# Editing a nanobody against an IclR-type helix-turn-helix protein

The target, an HTH iclR-type domain-containing protein from a Clostridiales bacterium: MGDPISLTASQIRYLLTMKDLDHEGIGVRGIKVASALGFSRPSVHTMLNTFREMGLIRKDDYGIARFTDLGLEIVTRYSCYYQSLIRVLAAYFPPDEHLQAAVYAFMAEIPENRLKALACGYQKAAQRPN

The starting nanobody: EVQLVESGGGLVQPGGSLRLSCAASGYSVSDFFMGWYRQAPGKGREFVAAISLVGRTFYADSVKGRFTISRDNSKNTVYLQMNSLRAEDTAVYYCAAIDVDSLLRPYWGQGTQVTVSS

In silico complex, binder last:
Amino acid sequence: MGDPISLTASQIRYLLTMKDLDHEGIGVRGIKVASALGFSRPSVHTMLNTFREMGLIRKDDYGIARFTDLGLEIVTRYSCYYQSLIRVLAAYFPPDEHLQAAVYAFMAEIPENRLKALACGYQKAAQRPN
Amino acid sequence: EVQLVESGGGLVQPGGSLRLSCAASGYSVSDFFMGWYRQAPGKGREFVAAISLVGRTFYADSVKGRFTISRDNSKNTVYLQMNSLRAEDTAVYYCAAIDVDSLLRPYWGQGTQVTVSS
Repeated sequence: MGDPISLTASQIRYLLTMKDLDHEGIGVRGIKVASALGFSRPSVHTMLNTFREMGLIRKDDYGIARFTDLGLEIVTRYSCYYQSLIRVLAAYFPPDEHLQAAVYAFMAEIPENRLKALACGYQKAAQRPN
Repeated sequence: EVQLVESGGGLVQPGGSLRLSCAASGYSVSDFFMGWYRQAPGKGREFVAAISLVGRTFYADSVKGRFTISRDNSKNTVYLQMNSLRAEDTAVYYCAAIDVDSLLRPYWGQGTQVTVSS
């Protein structure tokens, strides 16, 4: 029974973006994160340092960020929560940046032990290797 | 990779009808929020119609009652039935697929020209 990690909406957005970019666990460069999010490189650098201090990533001298075991476990769970929520909400609302931001905010405000009701045991076709 | 191919555009008289098709390959259309957008010369791309993963439809006010979006999962294709066409409907029509599971990653087709003139 570990303590739940408390994540902000911005941190969730960053982490999910990093997971989406991190094909095969090779890691993600900060410049790729900045490009995907439309943020400055200094802002991304600051957030990556925060994730490193939280134990969610390791960052090497070449700017490559990789999830730790803890980080990967957490981001995989939050990816499932995101996918569960966005599929339900996109039935009623056009999926745009506003809806996406609302989903991140929802996941940030609801304690994770309650979020787990959304995704426990769910496996999506997009998680297949092929 | 997701690929979208639009077809069915052409020249039509005002009041006429056209049916656009968007054939998808690489992924199932049921995993995407599918939409039609259009771009007239000198204008930005504007929303026309969309169909959600569960089949709920959305329309721009300018096309409500005249256009109908539909999806045939067995053919992996989305359609736009355009009736009562007007000169202002003249544009290049683009099919779009939004992968809601991949942080709303968009995929675009190459477009099909619709021209409404007498």

The site combined helical target residues, including Asp20, Tyr82, Ile86 and Arg87, with a loop running from Phe93 to Asp96. The nanobody's CDR3 reached both, while CDR2 lay against the target's Ala91, Tyr92 and Pro94. Numbering is sequential along each chain and follows no antibody scheme.

All structures and binding changes described here were computed, and none was measured experimentally. Each round edited the working design, the best nanobody so far, and was compared with it.

## Val100 and the aromatic side chains

Round 1, Phe33→Leu + Val100→Thr, was predicted to be deleterious. Phe33 in CDR1 had rested against the target's Pro94 and Pro95. Val100 in CDR3 had touched the target's Ile86, Ala90 and Pro95 and made a backbone hydrogen bond to Tyr82. The variant could not be placed reliably. Removing a ring and adding a hydroxyl may each have suited this nonpolar surface poorly, and the starting sequence was kept.

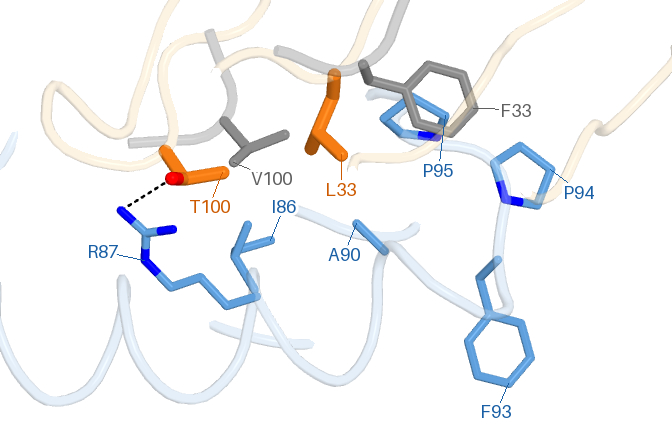
Val100→Thr + Phe33→Leu near the target's Ile86, Pro94 and Pro95, with old side chains gray, new ones orange and target residues blue. In every panel, a dashed line is a polar contact in that particular model; the text follows the consensus of the predictions, so the two can differ.

In round 2, Phe58→Leu + Val100→Asp was also predicted to be deleterious and was dropped. Phe58 in CDR2 had covered the target's Pro94. The variant's placement was again uncertain, but a carboxylate in valine's hydrophobic setting would probably be costly, as might the lost ring.

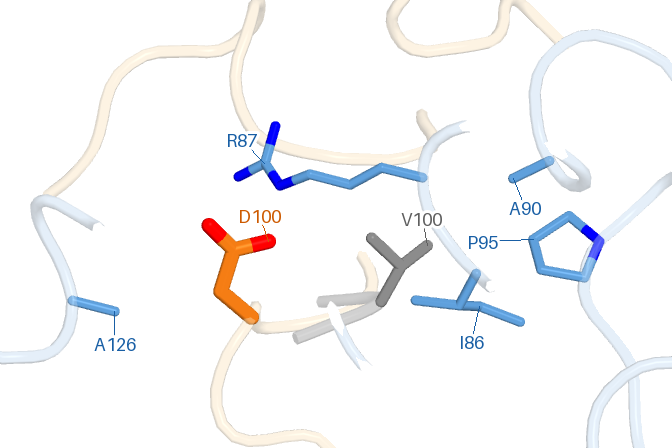
Val100→Asp, laid onto the earlier design's pose, near the target's Ile86, Ala90 and Pro95.

## CDR3 along the helices

Round 3 introduced Tyr27→Arg + Ser102→Arg, a pair predicted to be strongly beneficial. Neither original residue had engaged the target consistently, nor did Arg27 in CDR1. Arg102 in CDR3, however, formed a salt bridge with the target's Asp20, while the nanobody's Asp31 lost its bridge to Arg87. The new charge pair was the likeliest explanation, although the edits were not separated. Both entered the working design.

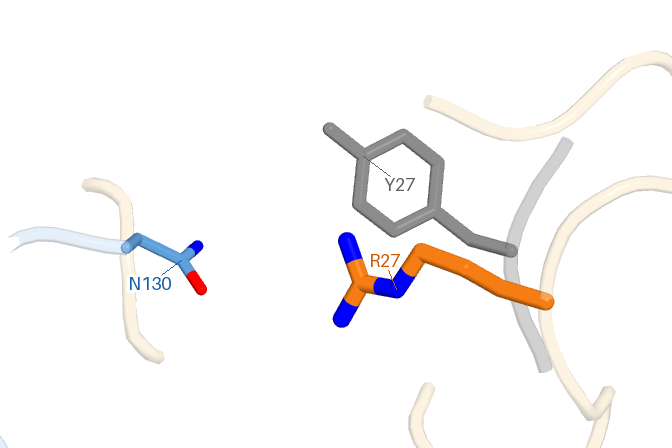
Tyr27→Arg, shown with the target's Asn130.

For Arg27→Lys + Leu103→Thr in round 4, the predicted effect was strongly deleterious. Position 27 still had no lasting partner. Leu103 in CDR3 had nestled among the target's Leu16, Thr17, Asp20 and Tyr82, with a backbone hydrogen bond to Gln100; the shorter, more polar threonine kept none of this. The nanobody's Ile98 and Arg102 gained contacts, but Phe58 and Asp101 lost some, suggesting a shift across the interface. The pair was discarded.

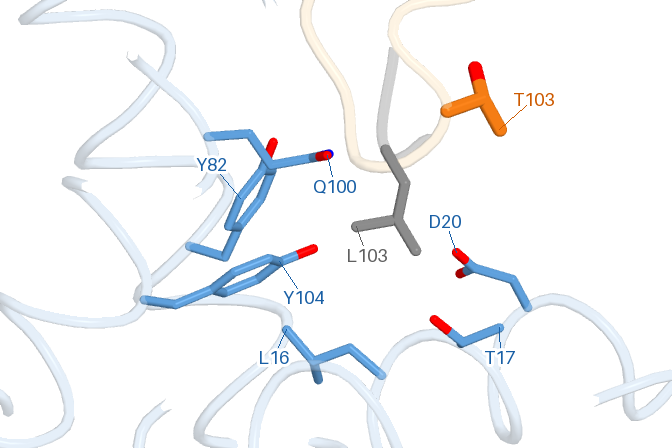
Leu103→Thr beside the target's Leu16, Thr17, Asp20 and Tyr82.

Round 5 made Asp99→Ser + Asp101→Gln, both in CDR3, and was predicted to be strongly deleterious. Asp99 had no persistent target partner, whereas Asp101 lay against the target's Gln83 and Arg87, with a backbone hydrogen bond to the first and a salt bridge to the second. No dependable complex emerged, and neither edit was kept. Glutamine could not supply the charge, and Asp99 may have helped shape CDR3.

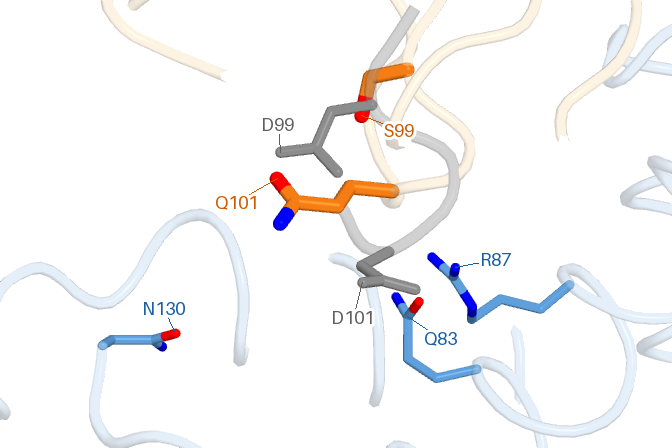
Asp101→Gln + Asp99→Ser with the target's Gln83 and Arg87.

Arg27→Tyr + Arg102→Lys, in round 6, was predicted to be strongly deleterious and was set aside. It restored the original residue at position 27 and replaced the arginine bridging to the target's Asp20. The binding mode became uncertain. Lysine retains the charge but lacks arginine's broad hydrogen-bonding group, which may have mattered; an indirect role for Arg27 also remained possible.

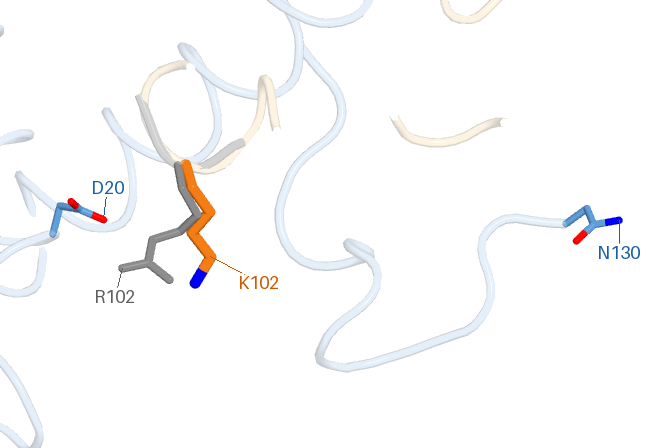
Arg102→Lys with the target's Asp20 and Asn130.

## CDR2 and the charges of CDR3

Round 7 combined Phe58→Trp + Pro106→Lys and was predicted to be beneficial. Phenylalanine had met only the target's Pro94, whereas tryptophan spread across Tyr92, Phe93 and Pro94. Position 106 in CDR3 made no regular contact before or after. The broader ring plausibly explained the gain, though replacing proline could also have altered CDR3's flexibility. Both edits were carried forward.

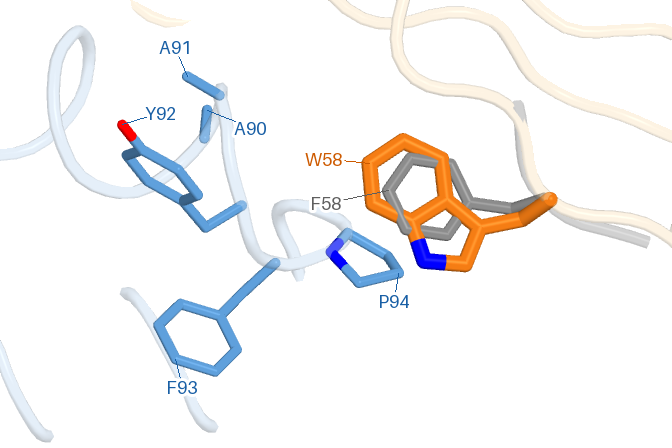
Phe58→Trp beside the target's Tyr92, Phe93 and Pro94.

A deleterious effect was predicted for round 8, Asp101→Leu + Arg102→Lys. Leu101 preserved the backbone hydrogen bond to the target's Gln83 and leaned against Gln83 and Arg87, but could form no salt bridge. Lys102 only grazed the target's Asp20. Nonpolar contact apparently did not make up for the lost charge pairs, and the working design stood.

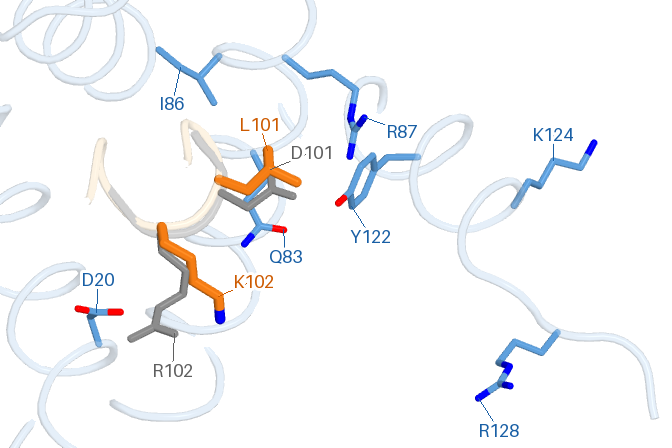
Asp101→Leu + Arg102→Lys near the target's Asp20, Gln83 and Arg87.

## Leu103 and the surrounding contacts

In round 9, Leu103→Glu + Leu104→Met was predicted to be strongly deleterious. Leu104, also in CDR3, had touched the target's Pro95, Asp96 and Gln100. The variant had no trustworthy placement and was abandoned. Glutamate would have brought a negative charge close to the target's Leu16 and acidic Asp20, making it the more suspect edit.

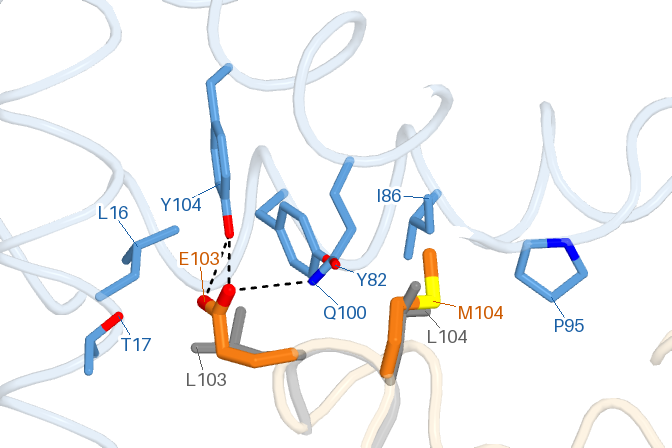
Leu104→Met + Leu103→Glu near the target's Leu16, Tyr82, Pro95 and Gln100.

Round 10, Leu53→Ile + Asp101→Gly, was predicted to be deleterious. Position 53 in CDR2 merely brushed the target's Arg87 with either side chain. Gly101 lost the salt bridge to Arg87 and the hydrogen bond to Gln83, which it now scarcely reached. This again pointed to the value of aspartate there, and neither edit was retained.

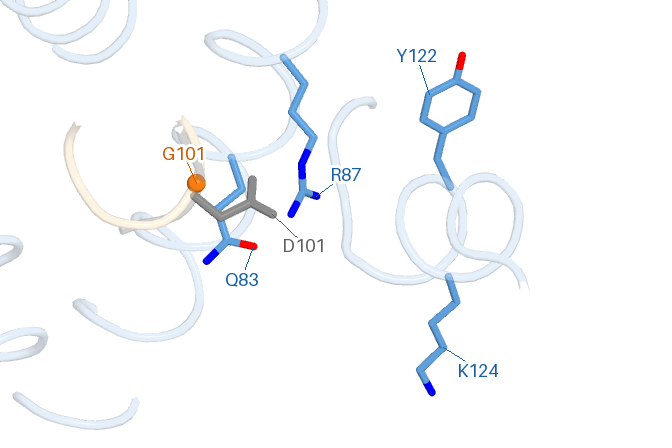
Asp101→Gly with the target's Gln83 and Arg87.

The prediction for round 11, Asp31→Asn + Leu103→Phe, was strongly deleterious. Position 31 in CDR1 lost an already faint contact with the target's Arg87. Phe103 still touched the target's Leu16, Asp20 and Tyr82, but gave up Thr17 and the backbone hydrogen bond to Gln100. A rigid ring seemed to fit less well than branched leucine, and the pair went no further.

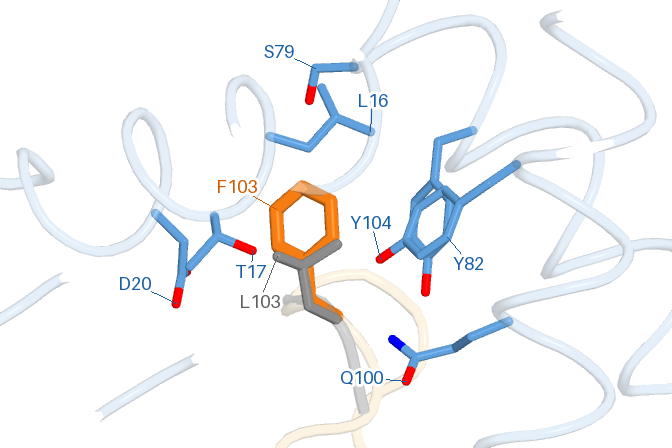
Leu103→Phe among the target's Leu16, Thr17, Asp20, Tyr82 and Gln100.

Phe33→Leu + Leu103→Tyr, in round 12, was likewise predicted to be strongly deleterious. It removed the ring facing the target's Pro94 and Pro95 and put a bulky, partly polar one in leucine's place near Leu16 and Tyr82. Either edit could have contributed, but the modelled complex was too uncertain to show how. The working design was unchanged.

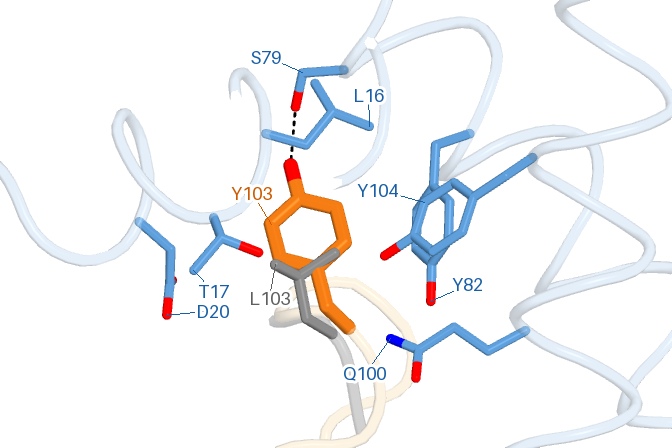
Leu103→Tyr near the target's Leu16, Asp20 and Tyr82.

## Around the target's proline loop

Round 13 tried Phe33→Tyr + Val100→Ile, which was predicted to be deleterious. Tyr33 kept the target's Pro95 but lost Pro94, while Ile100 added Arg87 to valine's contacts with Ile86 and Pro95. Elsewhere, the nanobody's Arg56 left the target's Tyr92, Asp101 lost its hydrogen bond to Gln83, and Leu103 parted from Asp20. Even these small enlargements may have nudged the nanobody out of position, and they were dropped.

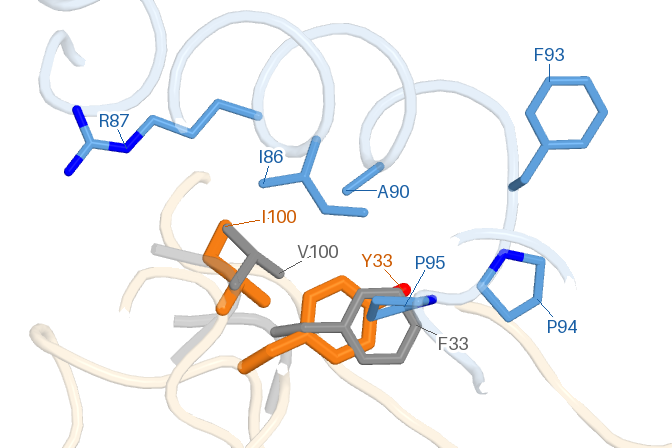
Val100→Ile + Phe33→Tyr near the target's Ile86, Arg87, Pro94 and Pro95.

Ser52→Gln + Arg56→Tyr, both in CDR2, made up round 14 and was predicted to be strongly deleterious. Gln52 retained serine's contact with the target's Ala91 and added a hydrogen bond to the Ala90 backbone, but Tyr56 met Ala91 instead of arginine's partner, Tyr92. The nanobody's Val54 lost Ala91, and Asp101 and Leu103 suffered the same losses as in round 13. Crowding around Ala91 may have outweighed the new bond, and the pair was rejected.

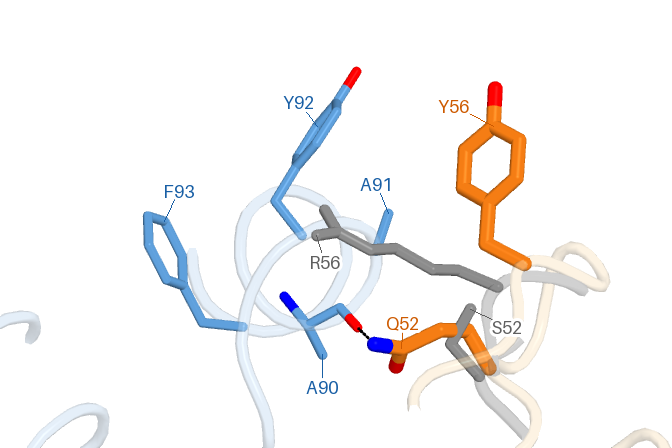
Ser52→Gln + Arg56→Tyr beside the target's Ala90, Ala91 and Tyr92.

In round 15, Leu53→Met + Leu104→Asn was predicted to be beneficial. Flexible Met53 settled against the target's Ala90, where leucine had only skimmed Arg87. Asn104 gave up the target's Asp96 but stayed against Pro95 and Gln100, hydrogen-bonding to Gln100 and to the backbone of Pro95. Its amide appeared to satisfy polar groups that leucine could only cover. Although Leu103 lost contact with the target's Asp20, both edits were kept, with their separate contributions unresolved.

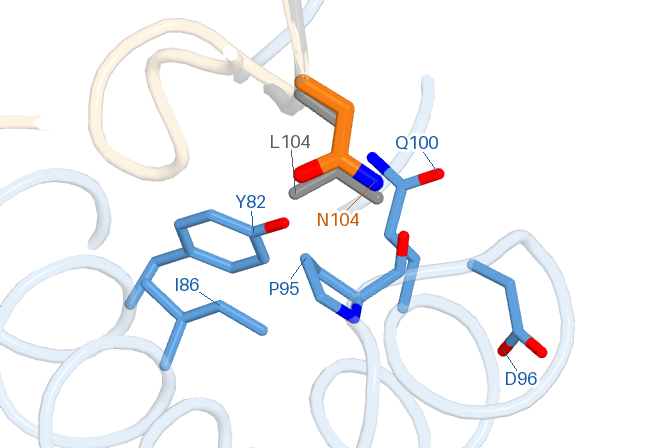
Leu104→Asn beside the target's Pro95, Asp96 and Gln100.

## The assembled interface

The best design carried Tyr27→Arg + Leu53→Met + Phe58→Trp + Ser102→Arg + Leu104→Asn + Pro106→Lys. Its interface was modelled with confidence, and the edits together were predicted to be strongly beneficial relative to the start.

Its sequence: EVQLVESGGGLVQPGGSLRLSCAASGRSVSDFFMGWYRQAPGKGREFVAAISMVGRTWYADSVKGRFTISRDNSKNTVYLQMNSLRAEDTAVYYCAAIDVDRLNRKYWGQGTQVTVSS

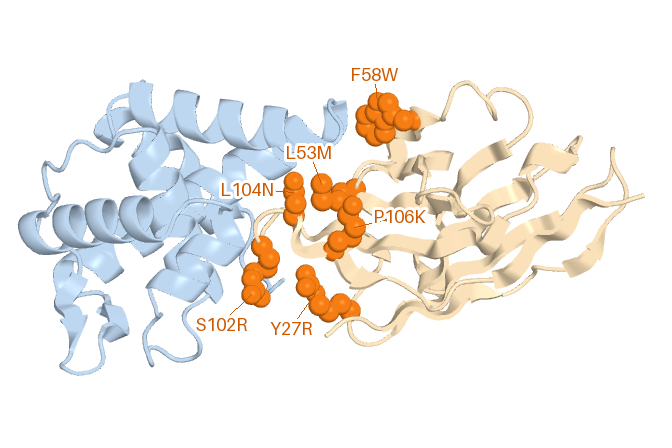
The whole final complex, with the target pale blue, the nanobody pale orange and the side chains that differ from the start as orange spheres.

The predictions favored a CDR3 matched closely to the helices: compact, nonpolar Val100 against the target's Ile86 and Pro95, acidic Asp101 opposite Arg87, Arg102 and Arg105 paired with Asp20, and branched Leu103 against Leu16, Thr17 and Tyr82. Around the target's loop, they favored aromatic surface from Phe33 and Trp58 and a hydrogen-bonding amide at 104. In CDR2, small Ser52 and Val54 accommodated the target's Ala91, Met53 reached Ala90, and Arg56 lay along Tyr92 and hydrogen-bonded to its backbone. Contacts did not explain any contribution from Arg27 or Lys106.

The predictions disfavored polar or larger residues at nanobody position 100, loss of charge at 101, lysine at 102, polar or aromatic residues at 103, leucine or tyrosine at 33, and added bulk near the target's Ala91. Because every round paired its edits, these preferences remained inferences about individual positions.